An arginine on a target loop, surrounded by side chains from two binder helices, is the landmark of this site. The target is a pyridoxamine 5'-phosphate oxidase-related FMN-binding protein from Herpetosiphonaceae, and its partner is a 93-residue minibinder. Every structure and binding effect described here is computed rather than measured.

Target sequence: MMRILAPAEALALLDELSVLRIAGFDQARSASYAVPLAFVRRDQCLLIAIRATGRLAQLLQQQPQGWCIEADQINPDWTFRSVVAQASAQPLADPHIALVALAERYGRNWPQWRPNAPIQAFSLELAAIQGRHKS

Starting binder: MSKSAARRFTARFREASKPNEEVSIEEKNSILKEFIAVIKEFKIKHNVAFMIILFFLVILPSPEDKKEGLEIVRENTDFTDSDIKELEEIASQ

A model of the two together, with the target as the first chain:
């Protein structure tokens, strides 16, 4: 049986899901763009930290609006929980806010970025959040 | 972790990220010792403490500063020799 989650339930569900996908349209290349990310939720925002010189960082700076995020957990018996939302990016002036939060959430399991590479952090403000649960 | 610990790490990271001309290496070493004390006081989990220390070592501007920071970590924590070697390898890349 599939149920649509209330917005507050969908937000809380993000705390239980470990991998986010962020997707949008790369206007300069006229192509869809999507990548997985680690994240930490703070209220209706997600904190992320990424390579400052990477394509995602460029896109979030140039095109802060129009992003979609998705996270899920799909079980072998095809039960699942999932969250989809619209997202808009705001740069964080102090990336250490995101780094400390990510260290707390993932510890040494945090997906590798290159050590000593410049880091840029963003807050992704969520809107139109929709969660689903098939039990 | 407590909000108090997280705010203290964040604020002191901001100070340590400044050039050595603004915040001397001696002051940065004092901040590192403060991080270690906060880790102990708040009983920060080992793998989280490792990452916080790693982030600190990464922002130190020279190999000599990183080596000095590693010595402080070795002398003031219960990190194993394997942990210290891993910190050194990653922070020096």
């Amino acid at each position: 049986m599939m149920r649509i989650l209330a917005p507050a339930e969908a937000l809380a569900l993000l705390d239980e899901l470990s991998v986010l996908r962020i997707a949008g349209f790369d206007q300069a290349r006229s192509a869809s763009y999507a990548v997985p990310l680690a994240f930490v939720r703070r209220d209706q925002c997600l904190l992320i930290a990424i390579r400052a010189t990477g394509r995602l960082a460029q896109l979030l700076q140039q095109q802060p609006q129009g992003w979609c995020i998705e996270a899920d957990q799909i079980n072998p018996d095809w039960t699942f929980r999932s969250v989809v939302a619209q997202a808009s990016a705001q740069p964080l002036a102090d990336p250490h806010i995101a780094l400390v939060a990510l260290a707390e959430r993932y510890g040494r399991n945090w997906p590798q970025w290159r050590p000593n590479a410049p880091i840029q952090a963003f807050s992704l403000e969520l809107a139109a959040i929709q969660g689903r649960h098939k039990s | 972790m407590s909000k108090s610990a997280a705010r203290r790490f964040t604020a002191r990271f901001r100070e340590a990220s400044k050039p050595n001309e603004e915040v001397s290496i001696e002051e940065k070493n004092s901040i590192l010792k403060e991080f270690i004390a906060v880790i102990k006081e708040f009983k920060i989990k080992h793998n989280v403490a490792f990452m916080i220390i790693l982030f600190f070592l990464v922002i130190l501007p020279s190999p000599e500063d990183k080596k000095e920071g590693l010595e402080i970590v070795r002398e003031n924590t219960d990190f194993t020799d394997s942990d210290i070697k891993e910190l050194e390898e990653i922070a020096s890349q």

That arginine, Arg108, lies between a target helix spanning His96 to Glu104 and a loop stretch bearing Trp110, Trp113, Pro115 and Asn116. Each round alters the baseline, the best design so far, and is judged against it.

Round 1 combines M1R and A91Q. The binder's Met1 rests on target Val100 and Glu104, with a backbone hydrogen bond to the latter, while Ala91's backbone bonds to target Asn116. Predicted affinity falls. Gln91 keeps its bond but Arg1 finds no lasting contact, making position 1 the likelier cause.

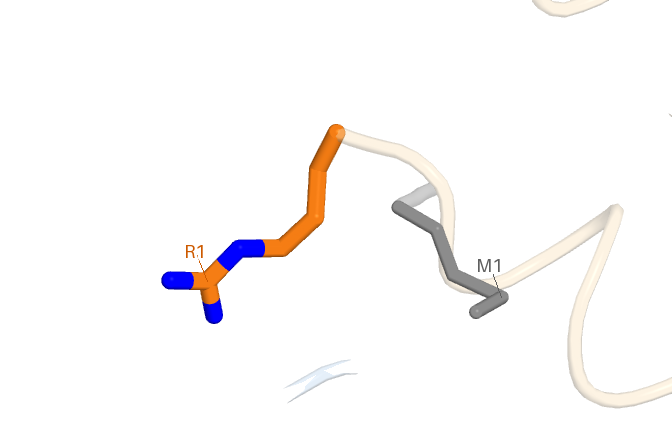
M1R with the old binder overlaid on the new pose, old side chain gray and new orange; target residues, blue in close-ups, are too distant to appear. These views use one predicted model apiece and draw its polar contacts as dashes; the description keeps to bonds found in a majority of the models.

Round 2 pairs A37K, away from the interface, with N47D, whose asparagine touches and hydrogen-bonds to target Arg108. Predicted affinity holds steady, and the baseline stays. Asp47 keeps the contact without the bond, perhaps compensating through charge attraction.

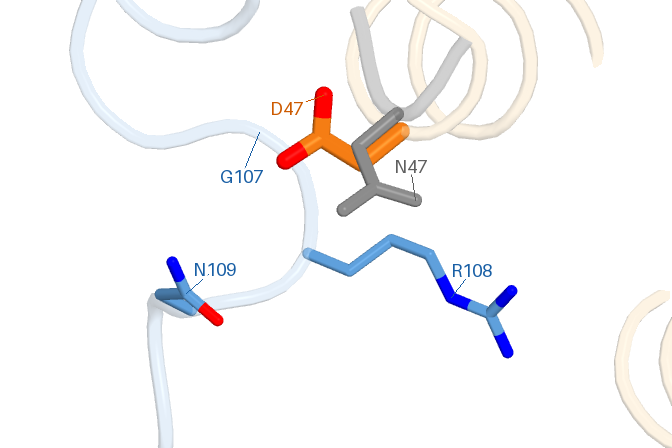
N47D beside target Gly107, Arg108 and Asn109.

Round 3 makes V58D in binder helix 3, where valine leans on target Asn116. Predicted affinity rises, and this becomes the baseline. Asp58 meets target Trp113 and Pro115 and hydrogen-bonds to the backbone of Asn116. A short carboxylate probably suits this loop by accepting a bond that valine cannot.

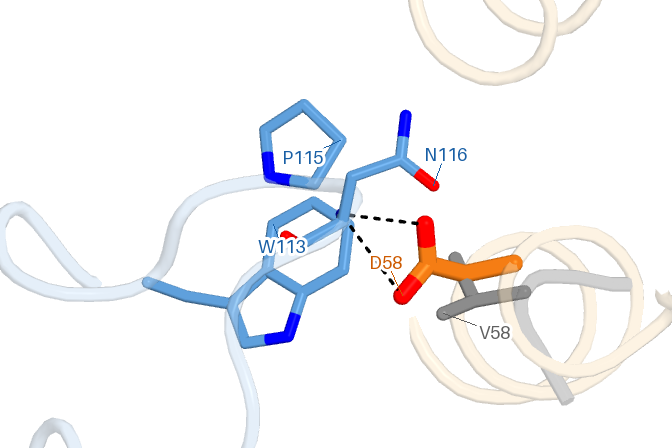
V58D with target Trp113, Pro115 and Asn116.

In round 4, F55W replaces a helix 3 phenylalanine seated among target Leu99, Ala103, Trp110 and Trp113. Predicted affinity falls sharply. Tryptophan has the same neighbors, so the contacts offer no explanation, though its larger ring may crowd this hydrophobic patch.

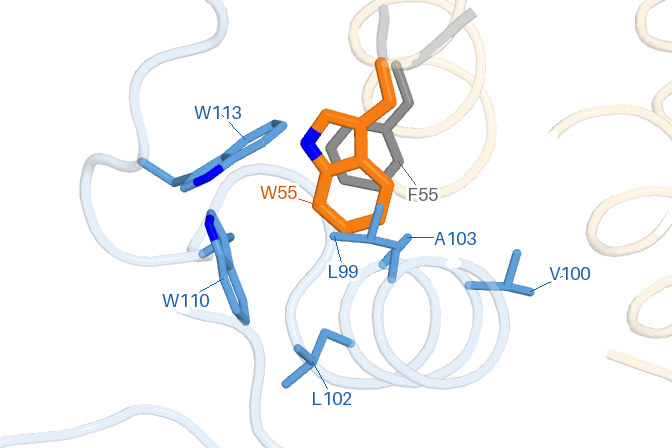
F55W among target Leu99, Ala103, Trp110 and Trp113.

Round 5 brings L54Y and Q93M. The binder's Leu54 touches target Trp113, and its terminal Gln93 touches Pro115 and makes a backbone hydrogen bond to Asn116. The result is a large fall in predicted affinity. Tyr54 reaches Pro115 and bonds to the Asn116 backbone, but Met93 loses its bond, and binder Phe55, Asp58 and Ile90 all give up some packing. Tyrosine may be displacing its neighbors, although either change could be responsible.

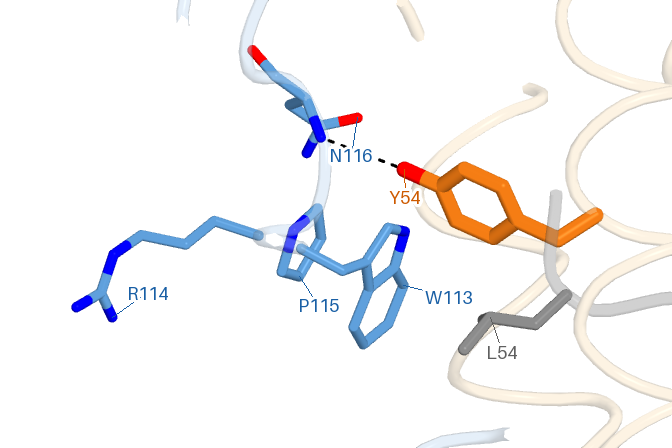
L54Y near target Trp113, Pro115 and Asn116.

Round 6 tries M1K and D58Y, altering the methionine on target Val100 and Glu104 and the aspartate bonded to target Asn116. Predicted affinity falls steeply, and the binder can no longer be placed reliably. Both original interactions may be lost, but their shares cannot be separated.

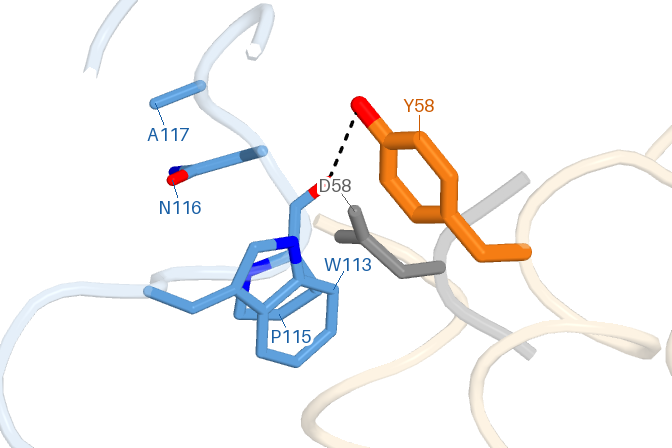
D58Y with target Trp113, Pro115 and Asn116.

F9P and I52V make up round 7. Binder Phe9 only grazes target Val100, as Ile52 does Ala103. Predicted affinity falls a long way, leaving the binding geometry uncertain. Proline lacks the backbone hydrogen a helix needs, so damage to helix 1 is a plausible cause.

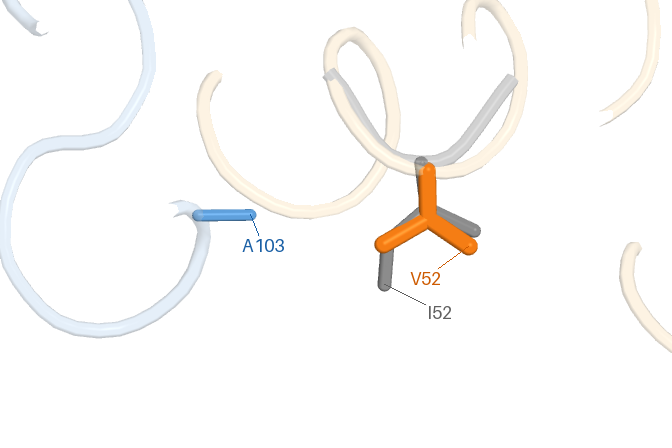
I52V near target Ala103, with the variant overlaid on the earlier pose.

Round 8 tests F13N alone, at a helix 1 ring lying against target His96 and Val100. There is a large fall in predicted affinity, and no trustworthy arrangement emerges. Small, polar asparagine probably cannot supply the nonpolar cover this surface prefers.

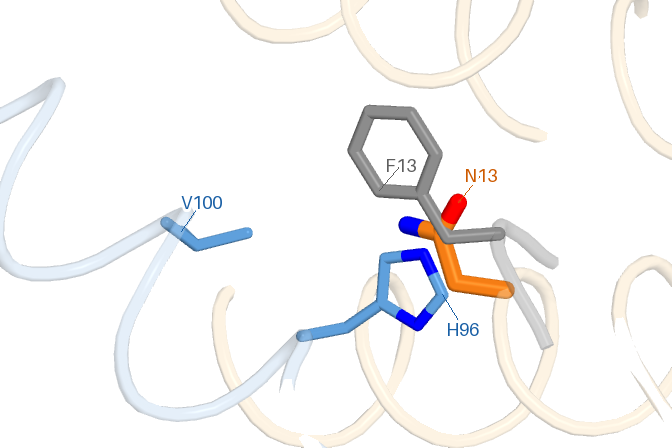
F13N beside target His96 and Val100.

Round 9 joins F55Y, in the patch around target Leu99 and Trp110, to D83E, at a helix 5 salt bridge with target Arg108. Predicted affinity falls heavily, with no dependable placement to inspect. Burying a hydroxyl could be costly, and extra bulk would echo F55W, but D83E may contribute.

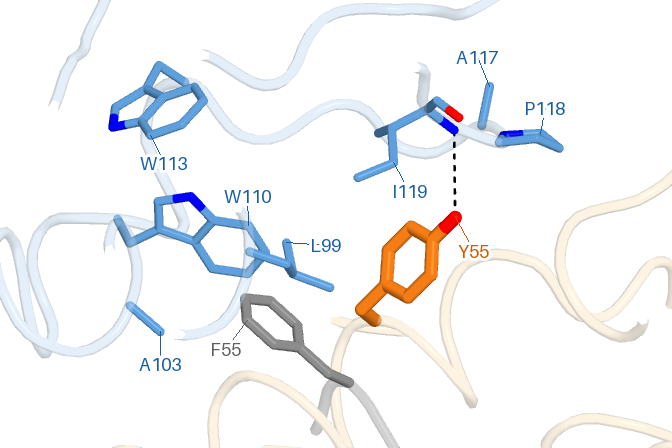
F55Y among target Leu99, Ala103, Trp110 and Trp113.

Round 10 introduces I52E and D58E. Binder Ile52 brushes target Ala103, while Asp58 bonds to the Asn116 backbone. Predicted affinity falls far below the baseline, and the modelled complex is unreliable. Glu52 may put charge in a nonpolar setting, and Glu58 may be too long for the bond.

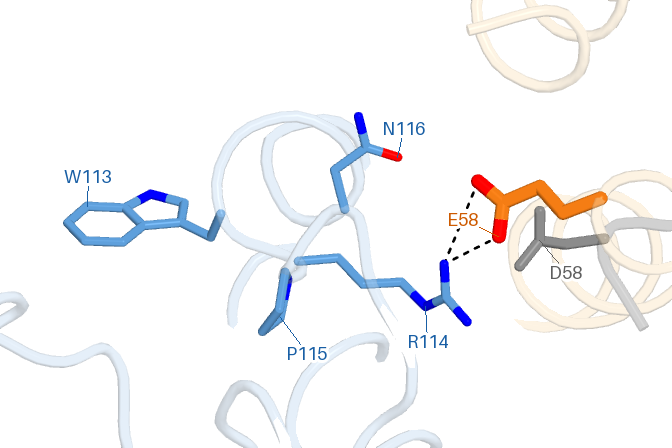
D58E near target Trp113, Pro115 and Asn116.

In round 11, D58W alone replaces that aspartate beside target Trp113, Pro115 and Asn116. The fall in predicted affinity is large. Trp58 touches Pro115, Asn116 and Ile119 but lacks the hydrogen bond, and binder Gln93 leaves Pro115. Added surface seems a poor substitute for a well-placed polar group.

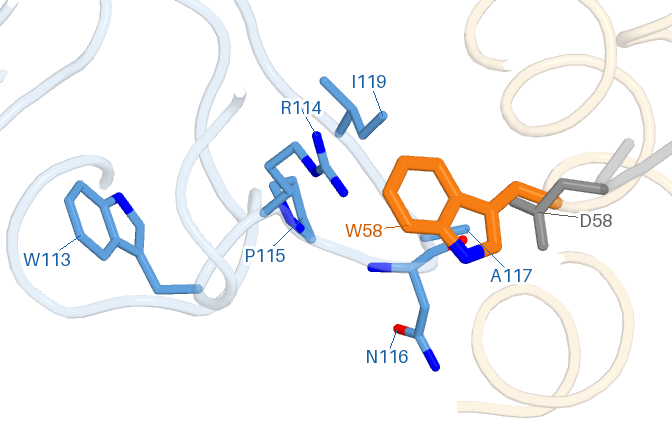
D58W with target Trp113, Pro115, Asn116 and Ile119.

Round 12 makes F50W, where a helix 3 phenylalanine lies against target Arg108. Predicted affinity falls. Trp50 still meets the arginine, while binder Met51 trades Arg108 for Ala103. The bigger ring may disturb nearby packing, though the contacts do not settle this.

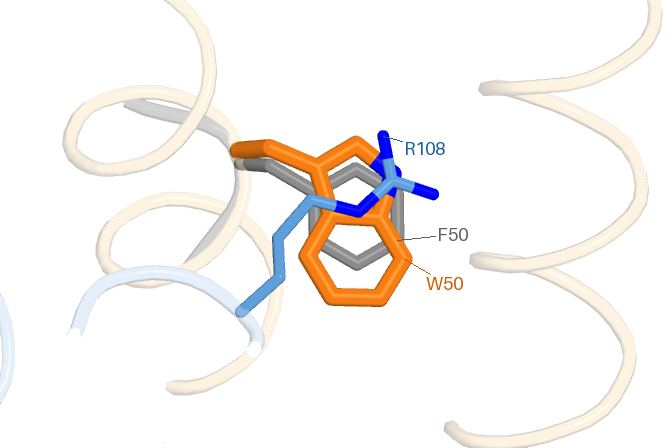
F50W beside target Arg108.

Round 13 combines A6E and I90L. Binder Ala6 skims target Val100, and Ile90 in helix 5 rests on Trp113 and Pro115. Predicted affinity falls sharply. Although Glu6 forms a salt bridge with target Arg42, Leu90 retains only a faint touch on Pro115. Lost loop packing may outweigh the new charge pair, or glutamate may fit poorly.

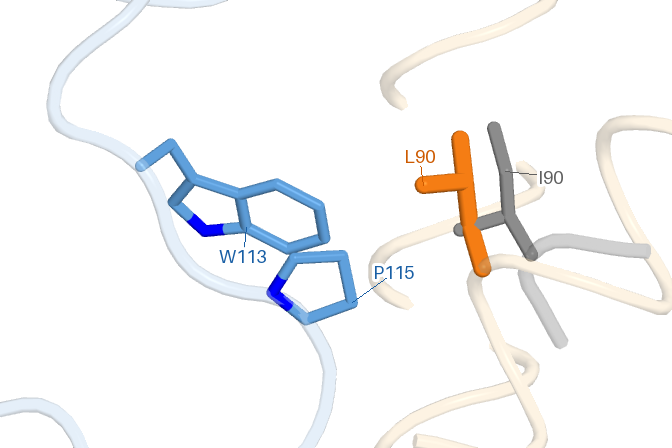
I90L with target Trp113 and Pro115.

Round 14 applies F9L and F13L to helix 1, where Phe9 grazes target Val100 and Phe13 covers His96 and Val100. Predicted affinity rises, and both changes join the baseline. Leu9 has no stable contact, Leu13 keeps only His96, and binder Asp83 loses its salt bridge to Arg108, so the contacts do not explain the gain. Leucine may favor the helix while preserving the nonpolar character that Asn13 lacked.

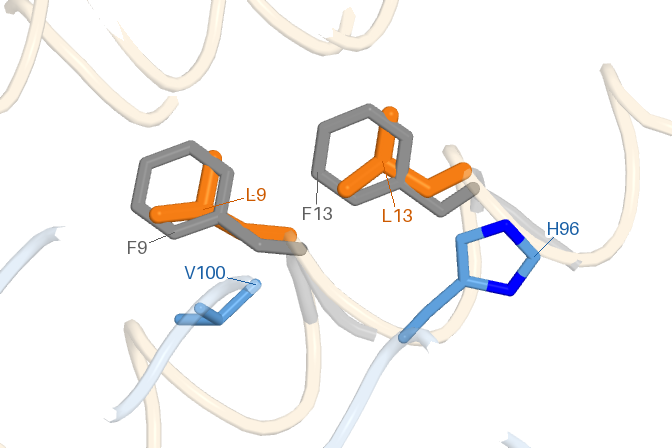
F13L and F9L near target His96 and Val100.

Round 15 pairs I52L with F55I. Binder Ile52 hardly reaches target Ala103, whereas Phe55 meets Leu99, Ala103, Trp110 and Trp113. A rise in predicted affinity carries both forward. Leu52 now sits against Val100 and Ala103, and Ile55 against Leu99 alone. Binder Leu9 gains Val100, and Asn47 forms a backbone-to-backbone hydrogen bond with Arg108. A smaller residue at 55 may let helix 3 settle better, though neither change is tested alone.

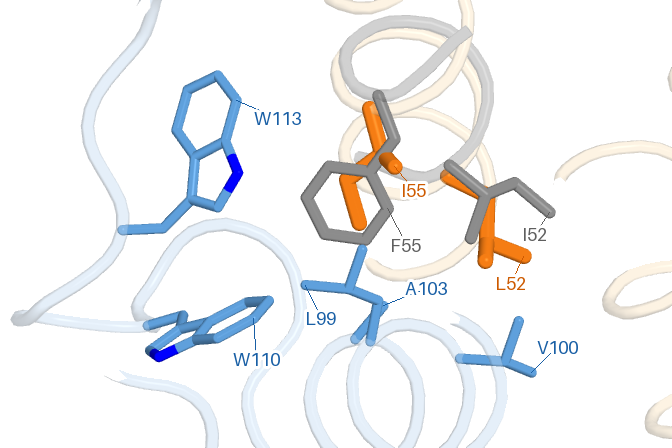
F55I and I52L among target Leu99, Val100, Ala103, Trp110 and Trp113.

Round 16 tries F50Y and M51E. Binder Phe50 flanks target Arg108, and Met51 nestles among Ala103, Gly107, Trp110 and Trp113. Predicted affinity falls. Tyr50 keeps its contact, but Glu51 loses Trp113 and the backbone bond from binder Asn47 disappears. A carboxylate probably suits this greasy spot poorly, although tyrosine may share the blame.

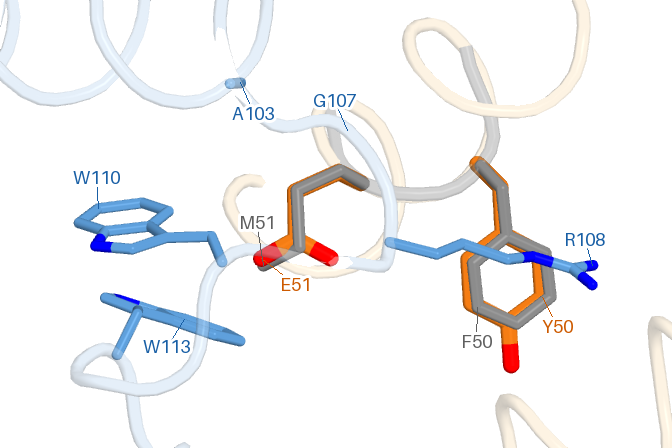
M51E and F50Y with target Ala103, Gly107, Arg108, Trp110 and Trp113.

In round 17, R14D reverses the charge of a helix 1 residue salt-bridged to target Asp94. Predicted affinity is essentially unchanged, so Arg14 stays. Asp14 sits near the like-charged Asp94 but hydrogen-bonds to target His96, which may offset the repulsion.

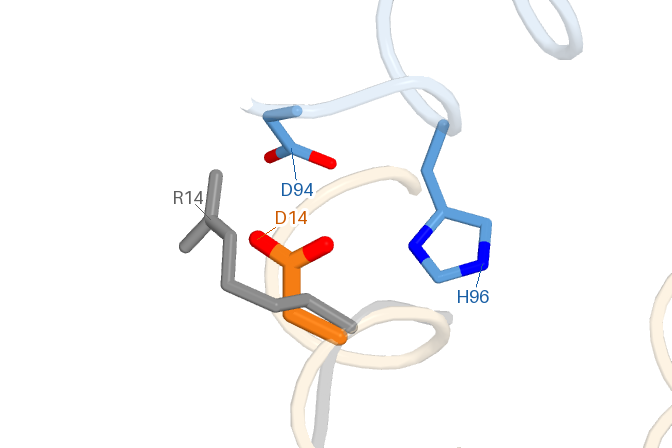
R14D beside target Asp94 and His96.

Round 18 makes D83W, at a binder aspartate now only brushing target Arg108. Predicted affinity stays about level, and the baseline is kept. Trp83 lies against the arginine, suggesting that extra contact here adds little.

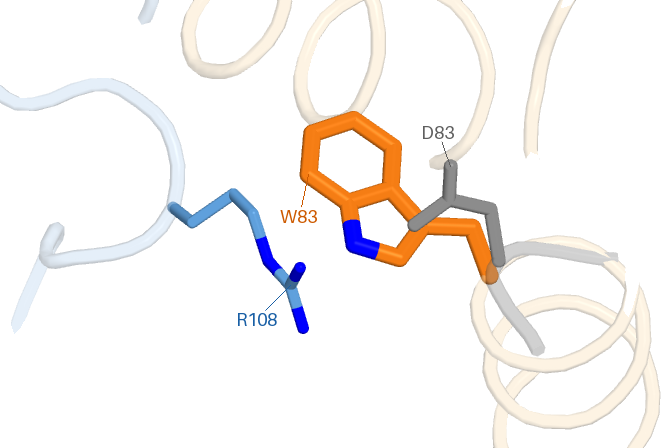
D83W beside target Arg108.

The best design overall is that of round 15, carrying F9L, F13L, I52L, F55I and V58D. Its interface is modelled with confidence, and its predicted affinity is far above that of the start.

Final binder: MSKSAARRLTARLREASKPNEEVSIEEKNSILKEFIAVIKEFKIKHNVAFMLILIFLDILPSPEDKKEGLEIVRENTDFTDSDIKELEEIASQ

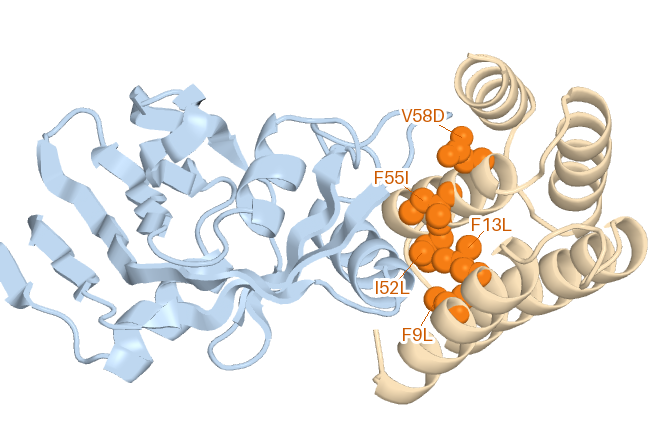
The final complex, target pale blue and binder pale orange, with side chains that differ from the start as orange spheres.

The predictions favor a binder that meets the target helix with moderately sized nonpolar side chains: leucines at 9, 13 and 52 and isoleucine at 55, all judged in pairs, along with Met1 and Met51. At the target loop they favor a short acceptor, Asp58, bonded to the Asn116 backbone, with binder Leu54, Ile90 and Gln93 covering Trp113 and Pro115. Target Arg108 is held by binder Asn47, Phe50 and a salt bridge from Glu86, while binder positions 14 and 83 appear more forgiving.

They disfavor tryptophan at binder positions 50, 55 and 58 and a small polar residue at 13. Paired changes also caution, less certainly, against charge at 1, 51 or 52, tyrosine at 54 or 55, and proline in helix 1. For predicted affinity at this site, a side chain's fit seems to matter more than how much surface it touches.